Side-chain replacements in an antibody Fv directed at ribosomal protein bS20

The target was bS20, a protein of the bacterial small ribosomal subunit. The site was a largely helical surface where hydrophobic side chains lay among acidic and basic ones.

Target sequence: MATHKSALKRHRQNLKRRERNRQVKGGIRKGAKRVRMAVEAGDIELAQEWLAITIKRLDKAAEKGVIHKNNAARRKSRLTRLVNQAAAAQAQ

Starting Fv: VH: QVQLVESGGGVVRPGRSLRLSCAASGFSLAFRIMNWVRQAPGKGLEWVAYINYDGSEKYYRDSVKGRFTISRDDSKNTLYLQMNSLRTEDTAVYYCARAFIYRIGRFELAETLNVWGLGTTVTVSS VL: DIVMTQSPLSLSVTPGEPASISCRSSQSLLSSSGTNLLDWYLQKPGHSPQLLIYLAANRFSGVPDRFSGSGSGTEYTLKISRVEAEDVGVYYCMQTFEWPYTFGQGTKLEIK

In silico complex, binder last:
Amino acid sequence: MATHKSALKRHRQNLKRRERNRQVKGGIRKGAKRVRMAVEAGDIELAQEWLAITIKRLDKAAEKGVIHKNNAARRKSRLTRLVNQAAAAQAQ
Amino acid sequence: QVQLVESGGGVVRPGRSLRLSCAASGFSLAFRIMNWVRQAPGKGLEWVAYINYDGSEKYYRDSVKGRFTISRDDSKNTLYLQMNSLRTEDTAVYYCARAFIYRIGRFELAETLNVWGLGTTVTVSS
Amino acid sequence: DIVMTQSPLSLSVTPGEPASISCRSSQSLLSSSGTNLLDWYLQKPGHSPQLLIYLAANRFSGVPDRFSGSGSGTEYTLKISRVEAEDVGVYYCMQTFEWPYTFGQGTKLEIK
């Protein structure tokens, strides 16, 4: 019964972890989309705000092991470059 | 250019309801955090309510909780404050305010109120 | 709720002279990241509030450099190095450390 209880507990924790990971990844995807939509609309202030939110989500996901830290760093770098390039283009 | 204009204020008796509107122009409300702040005559500023970028989180000061409801309709570019069971102490000019979100730490965000509306006056008297 | 206490509540300043406004909080506004969650607003006569200083010390876009903010924890100061006629109005500090957000009671600045 101890081994059986341990297996059941481990299974329930895995199901909760999968749902949490799905929600976290969904939040990152939505944030990145909002950054890109704001850039396309020429709304640089909104793009900067959503970049800040999305960077926080990426860092938290890496902290929790939902995504690898190198993946988070790459996504942050790419999104940051996108917003910075759009801001520079608007200033000209 | 960027502007918030409140409307829907007026003079009402205690116990009545009003719905305030805050129309945005020069920018989209979509995916932005919004607040209501009020100012009683001759008094200071008092925060009232908060709504996050998709309406999934709302916060209220204790004195209005259960009576006021903040909402948004991004298709109309408009923020709302439904005020029920109005009391004389709700008499104020009501401002909507747009937040700006910035990162202050690896896991930490902060906001400030960088765009304010013109205000609309609500008077509750018997 | 965090109580914000401003001092003085009113001051009259000769044009060109400095002004200093203090704001004290009933608990620390220092975030876990080491940032002070305190903003300053000006409400000019007949107008809506406008942001001056965010995160205790950062000037908002378009704010003249004669305005500066300082402080940490529970004690914050707004300084105007040389007061001009356009600076008249009521100054508010606001904390965003926790719900509900709270303002100080305001400091009215007048020109002598």
């Amino acid at each position: 019964m101890a081994t059986h209880k341990s297996a059941l507990k481990r299974h329930r924790q895995n199901l909760k972890r999968r749902e949490r990971n799905r929600q976290v990844k969904g939040g990152i995807r939505k944030g990145a989309k909002r950054v890109r939509m704001a850039v396309e609309a020429g709304d640089i202030e909104l793009a900067q705000e959503w970049l800040a939110i999305t960077i926080k989500r990426l860092d938290k996901a890496a902290e929790k092991g939902v995504i690898h830290k190198n993946n988070a760093a790459r996504r942050k770098s790419r999104l940051t470059r996108l917003v910075n390039q759009a801001a520079a283009a608007q200033a000209q | 250019q960027v502007q918030l204009v409140e409307s829907g204020g007026g003079v009402v008796r205690p116990g009545r309801s009003l719905r305030l509107s805050c129309a945005a122009s020069g920018f989209s409300l979509a995916f932005r955090i919004m607040n209501w702040v009020r100012q009683a005559p001759g008094k200071g500023l008092e925060w009232v309510a908060y709504i996050n970028y998709d309406g999934s989180e709302k916060y209220y000061r204790d004195s209005v909780k259960g009576r006021f409801t903040i909402s948004r309709d991004d298709s109309k570019n408009t923020l709302y404050l439904q005020m029920n069971s109005l009391r004389t102490e709700d008499t104020a000019v009501y401002y909507c305010a747009r937040a700006f979100i910035y990162r202050i730490g690896r896991f930490e965000l902060a906001e400030t109120l960088n765009v304010w509306g013109l205000g609309t006056t609500v008077t509750v008297s018997s | 709720d965090i109580v914000m206490t401003q001092s003085p509540l009113s001051l009259s300043v000769t044009p060109g002279e400095p002004a200093s406004i203090s704001c004290r909080s009933s608990q620390s506004l220092l975030s876990s990241s080491g940032t002070n969650l305190l903003d300053w607003y000006l409400q000019k006569p007949g107008h809506s509030p406008q942001l001056l200083i965010y995160l205790a010390a950062n000037r908002f876009s378009g704010v003249p450099d004669r305005f500066s903010g300082s402080g940490s924890g529970t004690e914050y100061t707004l300084k105007i190095s040389r007061v001009e006629a356009e600076d008249v109005g009521v100054y508010y500090c606001m904390q965003t450390f926790e719900w509900p957000y709270t303002f100080g009671q305001g400091t009215k600045l007048e020109i002598k």

All structures and binding outcomes were computed, not measured. Numbering is sequential along each chain, with antibody residues marked heavy or light.

Round 1. Heavy F31→Y, F100→R and R103→Y were combined with light L30→V, which lay off the interface. Heavy F31 had contacted target R34 and W50, heavy F100 target E45 and E49, and heavy R103 target I55 and, through a salt bridge, D59. Introduced into the starting design, the set produced a predicted gain in binding and became the incumbent. Heavy Y31 kept the old contacts, and heavy R100 added a hydrogen bond to target Q48. Heavy Y103 lay against target A52, I55 and K56 and hydrogen-bonded to D59, which heavy R106 no longer packed against. Broader packing and the added bond may have helped, although no replacement was isolated.

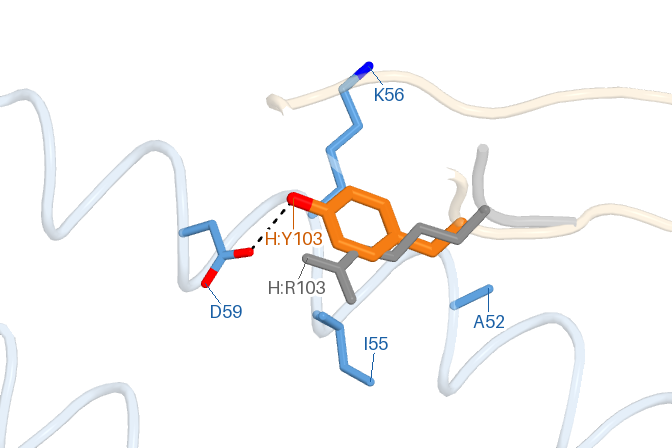
Heavy R103→Y beside target A52, I55, K56 and D59, with the old side chain gray, the new orange and the target blue. Dashes in these pictures mark polar contacts in a single prediction; the text follows the consensus of the predictions, so the two can differ.

Round 2. Heavy Y31→F, Y103→F and L109→V altered residues touching target R34 and W50, A52 and D59, and A52, I53 and K56, respectively. Carrying them, the Fv was predicted to bind far more weakly than the incumbent. No reliable complex emerged, leaving the cause unresolved between two lost hydroxyls and a shortened side chain.

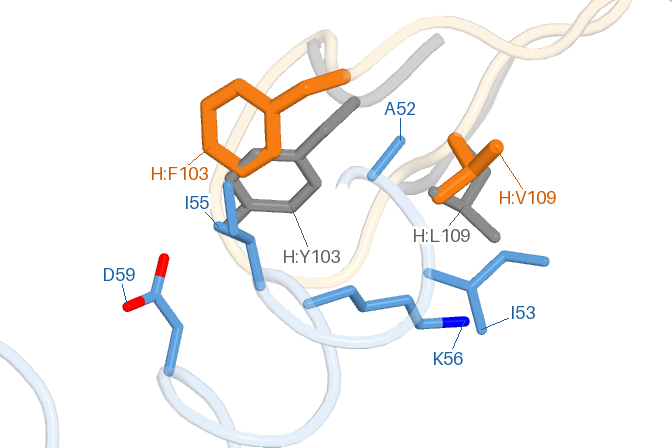
Heavy Y103→F and L109→V overlaid on the earlier pose near target A52, I53, K56 and D59.

Round 3. Heavy R98→H replaced the salt-bridge partner of target E45, and heavy Y102→R a residue grazing target A52. Modelled binding improved, and both were retained. Heavy H98 hydrogen-bonded to target E49, while heavy I101 gained a backbone hydrogen bond to that glutamate and packing against target I53. The CDR-H3 loop may have settled more closely onto the helix.

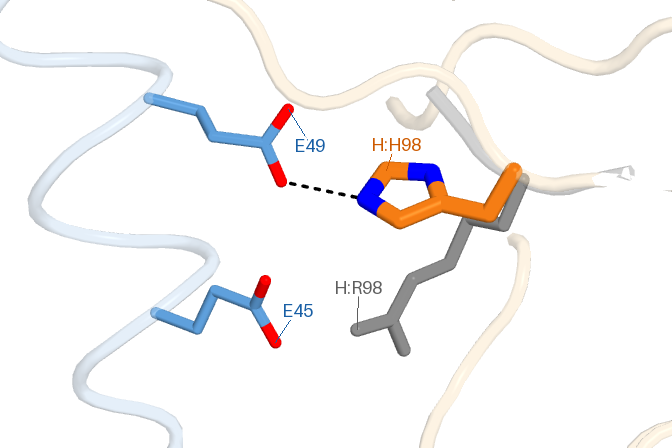
Heavy R98→H with target E45 and E49.

Round 4. Heavy I33→T changed a CDR-H1 residue without persistent target contact. In the incumbent, it produced a computed gain in binding and was kept. The threonine also made no lasting contact, but heavy I101 gained packing against target E49, suggesting an indirect effect.

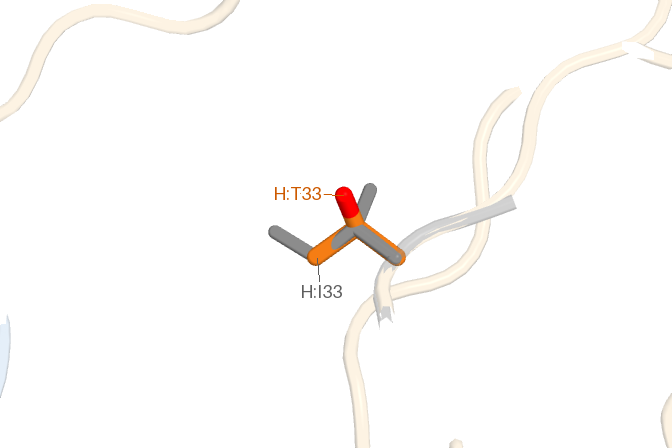
Heavy I33→T, with no target residue close enough to draw.

Round 5. Heavy Y31→W, R100→G, I101→F and R102→K altered contacts with target R34 and W50 and the stretch from E45 to I53. This Fv was probably a far weaker binder than the incumbent, by prediction. Its placement was uncertain; added bulk or a more flexible loop could have been responsible.

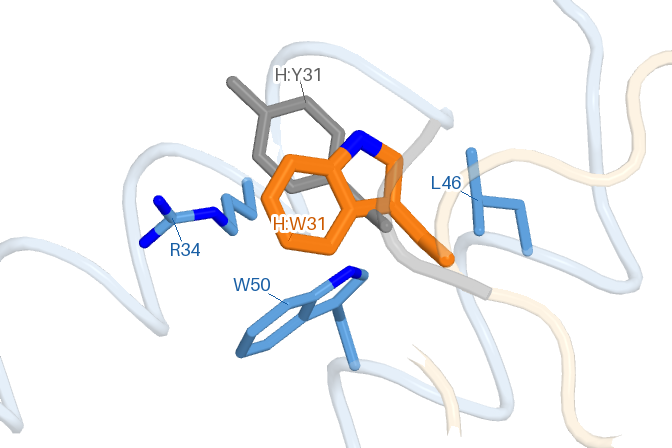
Heavy Y31→W with target R34, L46 and W50.

Round 6. Heavy Y31→W, R100→N and I101→L revisited those surfaces, alongside heavy F107→E, whose ring had rested on target D59, K60 and E63. Predicted binding worsened greatly. Hydrogen bonds to target Q48 and E49 disappeared, as did the salt bridge from heavy R32 to target E49. Heavy E107 paired with target K60 but approached the like-charged E63. Repulsion and lost bonds plausibly outweighed the new pairing.

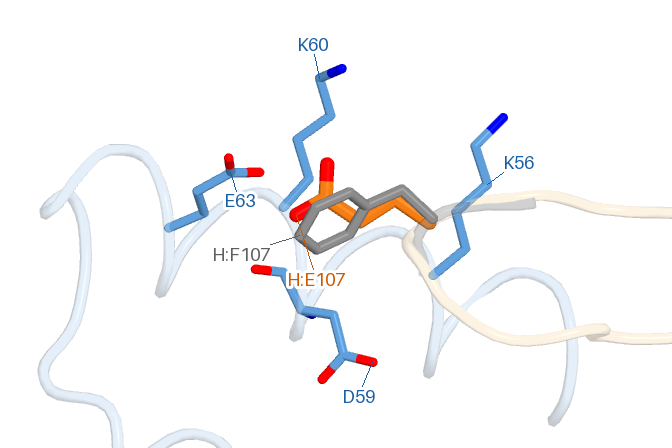
Heavy F107→E with target K56, D59, K60 and E63.

Round 7. Heavy R100→K replaced an arginine that lay against target E45 and E49 and hydrogen-bonded to Q48. It produced no appreciable change in predicted binding, and the incumbent kept arginine. Lysine made the same contacts, suggesting that either long, cationic donor suited this acidic patch.

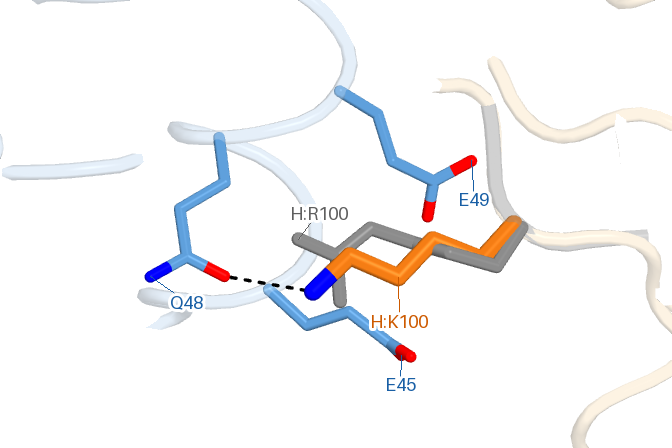
Heavy R100→K with target E45, Q48 and E49.

Round 8. Heavy R32→M and I101→V were paired. The arginine had formed salt bridges with target D43, E45 and E49, and the isoleucine had contacted target E49 and I53. Carrying both, the Fv was expected to bind far more weakly. No dependable arrangement was found; losing the charge facing the acidic cluster was a plausible, unisolated cause.

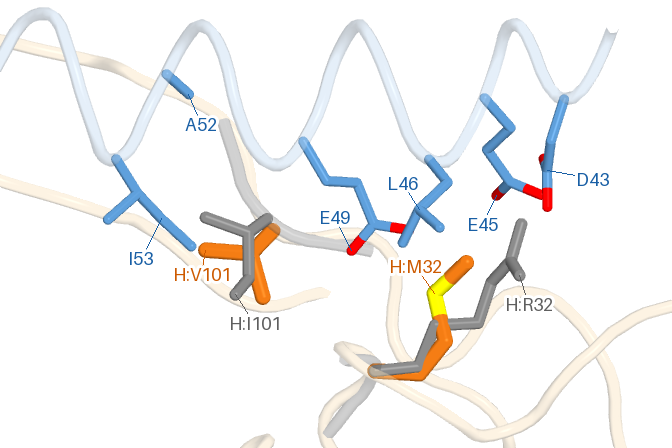
Heavy R32→M and I101→V overlaid on the earlier pose near target D43, E45, E49 and I53.

Round 9. Heavy R32→M, R100→N and F107→W, at the contacts described above, accompanied heavy Y53→W in CDR-H2. That tyrosine had touched target W50 and I53 and hydrogen-bonded to R57. Computed binding worsened sharply. The complex was poorly defined, possibly because two positive charges facing acidic residues were removed together.

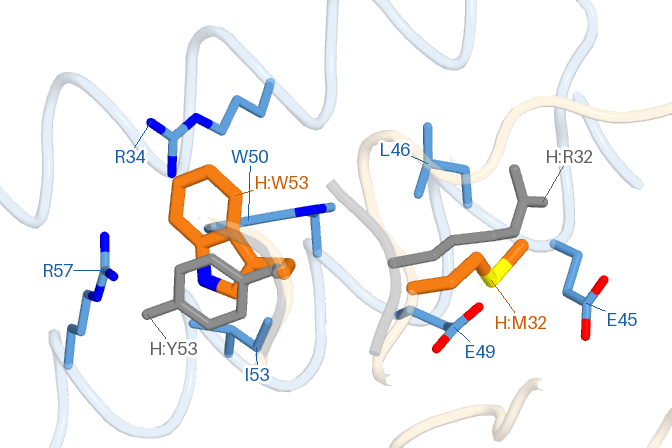
Heavy Y53→W and R32→M overlaid on the earlier pose near target E45, E49, W50 and R57.

Round 10. Heavy L109→V alone shortened the CDR-H3 side chain seated against target A52, I53 and K56. Introduced into the incumbent, it produced a large predicted loss in binding. The Fv could not be placed reliably. The shorter, β-branched valine probably could not fill the same space, which might also account for round 2.

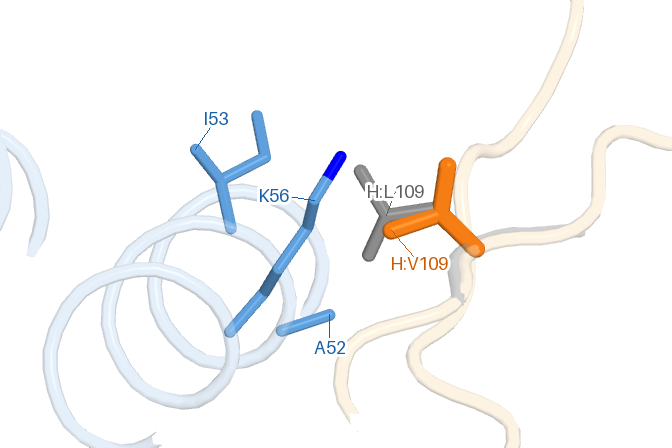
Heavy L109→V overlaid on the earlier pose near target A52, I53 and K56.

Round 11. Heavy Y53→E, R100→Y and L109→Y changed the hydrogen-bond partners of target R57 and Q48 and the leucine beside target I53. The resulting Fv was modelled as a much weaker binder. Without a trustworthy structure, altered charge could not be separated from added bulk.

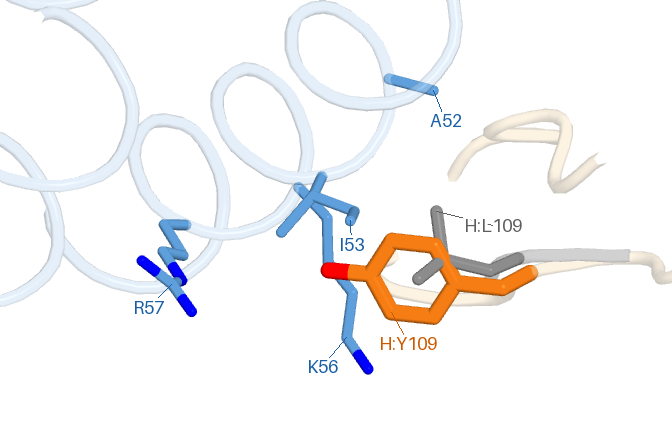
Heavy L109→Y overlaid on the earlier pose near target A52, I53, K56 and R57.

Round 12. Heavy A99→S and F107→G were combined with light Y101→W. The alanine had grazed target E49, the phenylalanine had covered target D59, K60 and E63, and the tyrosine had made no stable contact. Predicted binding improved, and all three entered the incumbent. Heavy G107 only skimmed the target, and the other two gained no contacts, so the contacts did not explain the result. A change in loop conformation was one possibility.

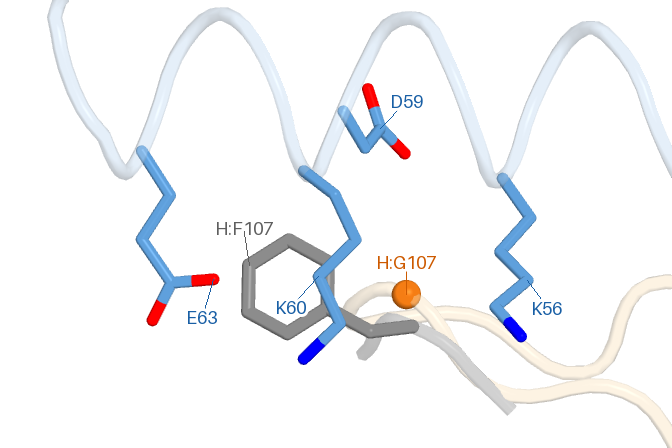
Heavy F107→G with target K56, D59, K60 and E63.

Round 13. Heavy H98→N and I101→Y replaced two residues hydrogen-bonded to target E49, the latter through its backbone. Together they produced a large loss in computed binding. No credible pose resulted; the tyrosine may have been too bulky beside target I53, or the asparagine too short to reach target E49.

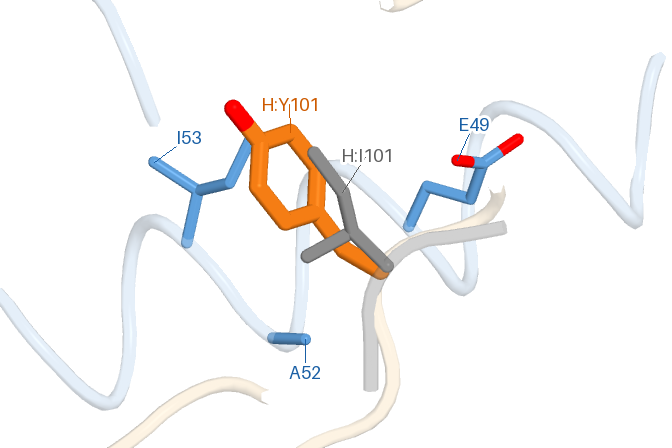
Heavy I101→Y overlaid on the earlier pose near target E49, A52 and I53.

Round 14. Heavy Y31→A removed the ring against target R34 and W50, and heavy L109→I reshaped the side chain against target A52, I53 and K56. With both, the Fv was predicted to be a far weaker binder. Heavy A31 kept its backbone hydrogen bond to target W50 but exchanged R34 for L46, while heavy I109 retained only target K56. Reduced packing at either position was the likely cost.

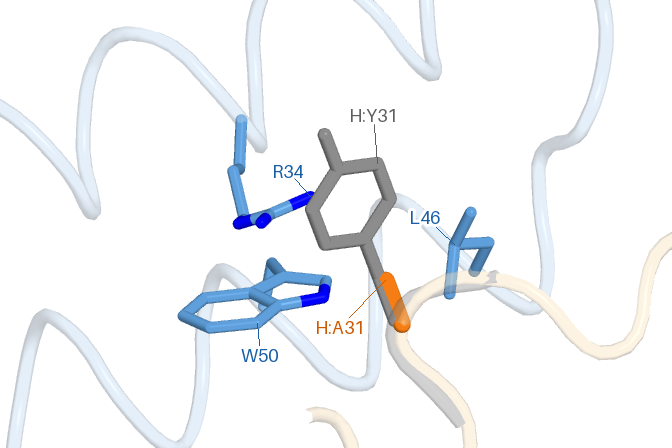
Heavy Y31→A with target R34, L46 and W50.

Round 15. Heavy A30→D, at a glancing contact with target L46, joined heavy Y31→R, R100→S and I101→L, at contacts with target R34, Q48, E49, W50 and I53. Modelled binding worsened markedly. Heavy R31 brought positive charge close to target R34, and heavy S100 lost the bond to target Q48, whereas heavy L101 preserved its predecessor's contacts. Repulsion and the lost bond probably contributed.

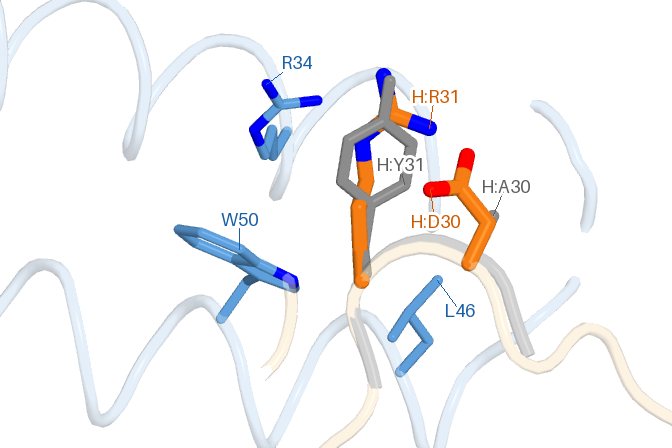
Heavy Y31→R and A30→D with target R34, L46 and W50.

Round 16. Heavy A30→L, Y31→F and L109→F changed neighbors of target L46, W50 and I53, respectively. In the incumbent, they produced a steep predicted loss in binding. The binding geometry was unresolved, although a poor fit at heavy 109 would agree with earlier rounds.

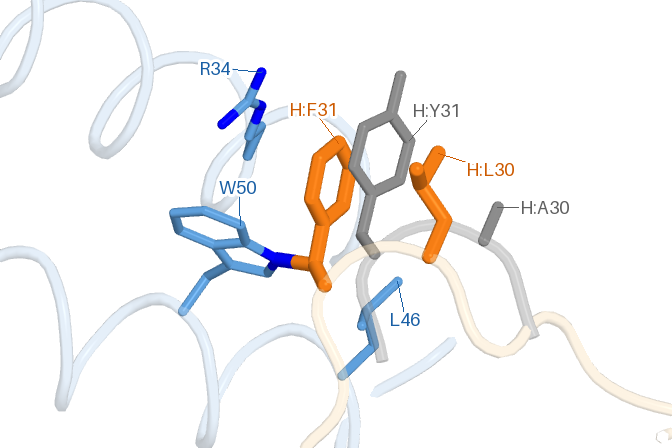
Heavy Y31→F and A30→L with target R34, L46 and W50.

Round 17. Heavy Y53→R replaced the hydrogen-bond partner of target R57, and heavy L109→Y the leucine against target A52, I53 and K56. Carrying these, the Fv was expected to bind much more weakly. No convincing complex formed in the model; repulsion from target R57 or crowding by the new ring could have contributed.

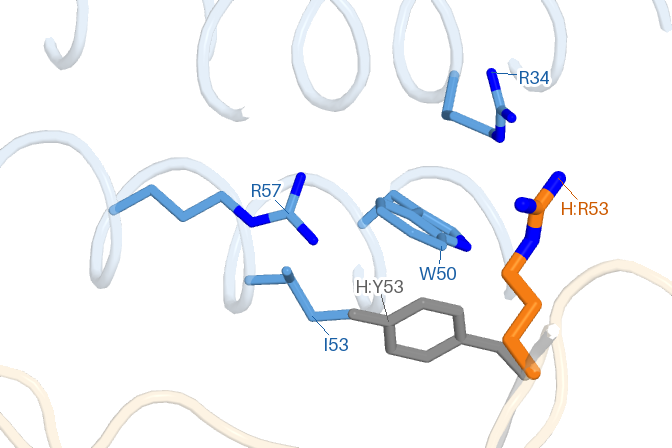
Heavy Y53→R overlaid on the earlier pose near target R34, W50, I53 and R57.

Round 18. Heavy R100→T, R102→W and Y103→L replaced residues that had, respectively, hydrogen-bonded to target Q48, brushed A52 and hydrogen-bonded to D59. Predicted binding worsened severely. The pose was too uncertain to interpret, though removing both hydrogen-bonding side chains may have mattered.

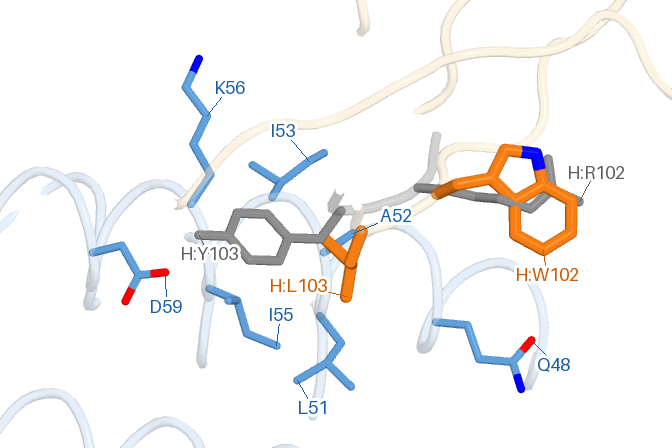
Heavy Y103→L and R102→W overlaid on the earlier pose near target Q48, A52, I55 and D59.

The best design came from round 12 and was predicted to bind far better than the start, with a confidently modelled interface. It carried heavy F31→Y, I33→T, R98→H, A99→S, F100→R, Y102→R, R103→Y and F107→G, with light L30→V and Y101→W.

Final Fv: VH: QVQLVESGGGVVRPGRSLRLSCAASGFSLAYRTMNWVRQAPGKGLEWVAYINYDGSEKYYRDSVKGRFTISRDDSKNTLYLQMNSLRTEDTAVYYCAHSRIRYIGRGELAETLNVWGLGTTVTVSS VL: DIVMTQSPLSLSVTPGEPASISCRSSQSLVSSSGTNLLDWYLQKPGHSPQLLIYLAANRFSGVPDRFSGSGSGTEYTLKISRVEAEDVGVYYCMQTFEWPWTFGQGTKLEIK

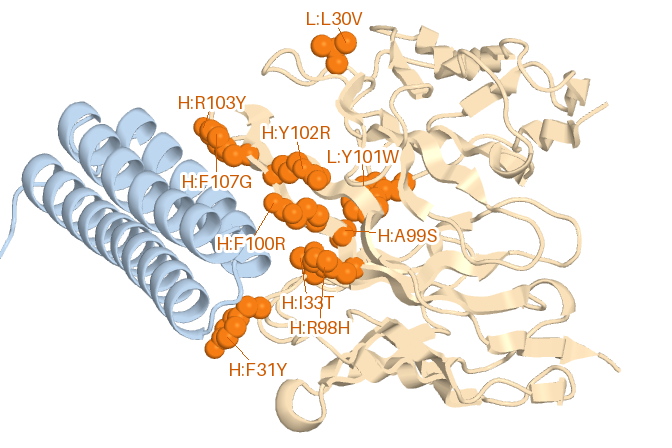
The final complex, with the target pale blue, the Fv pale orange and side chains differing from the start as orange spheres.

The predictions favored an interface carried by the heavy chain. Around target D43, Q48 and E49, they favored cationic or hydrogen-bonding partners: heavy R32, H98 and either arginine or lysine at 100. Along target W50 to D59, they favored tyrosines at heavy 31, 53 and 103, combining packing with hydrogen bonds, and aliphatic side chains at heavy 101 and 109. Leucine at heavy 109 had the most direct support, while a ring at heavy 107 appeared dispensable. The predictions disfavored shortening that leucine and, on evidence from combined replacements only, otherwise reshaping it, removing positive charge at heavy 32 or 100, putting aromatics at heavy 101, or placing like charges beside target R34, R57 or E63.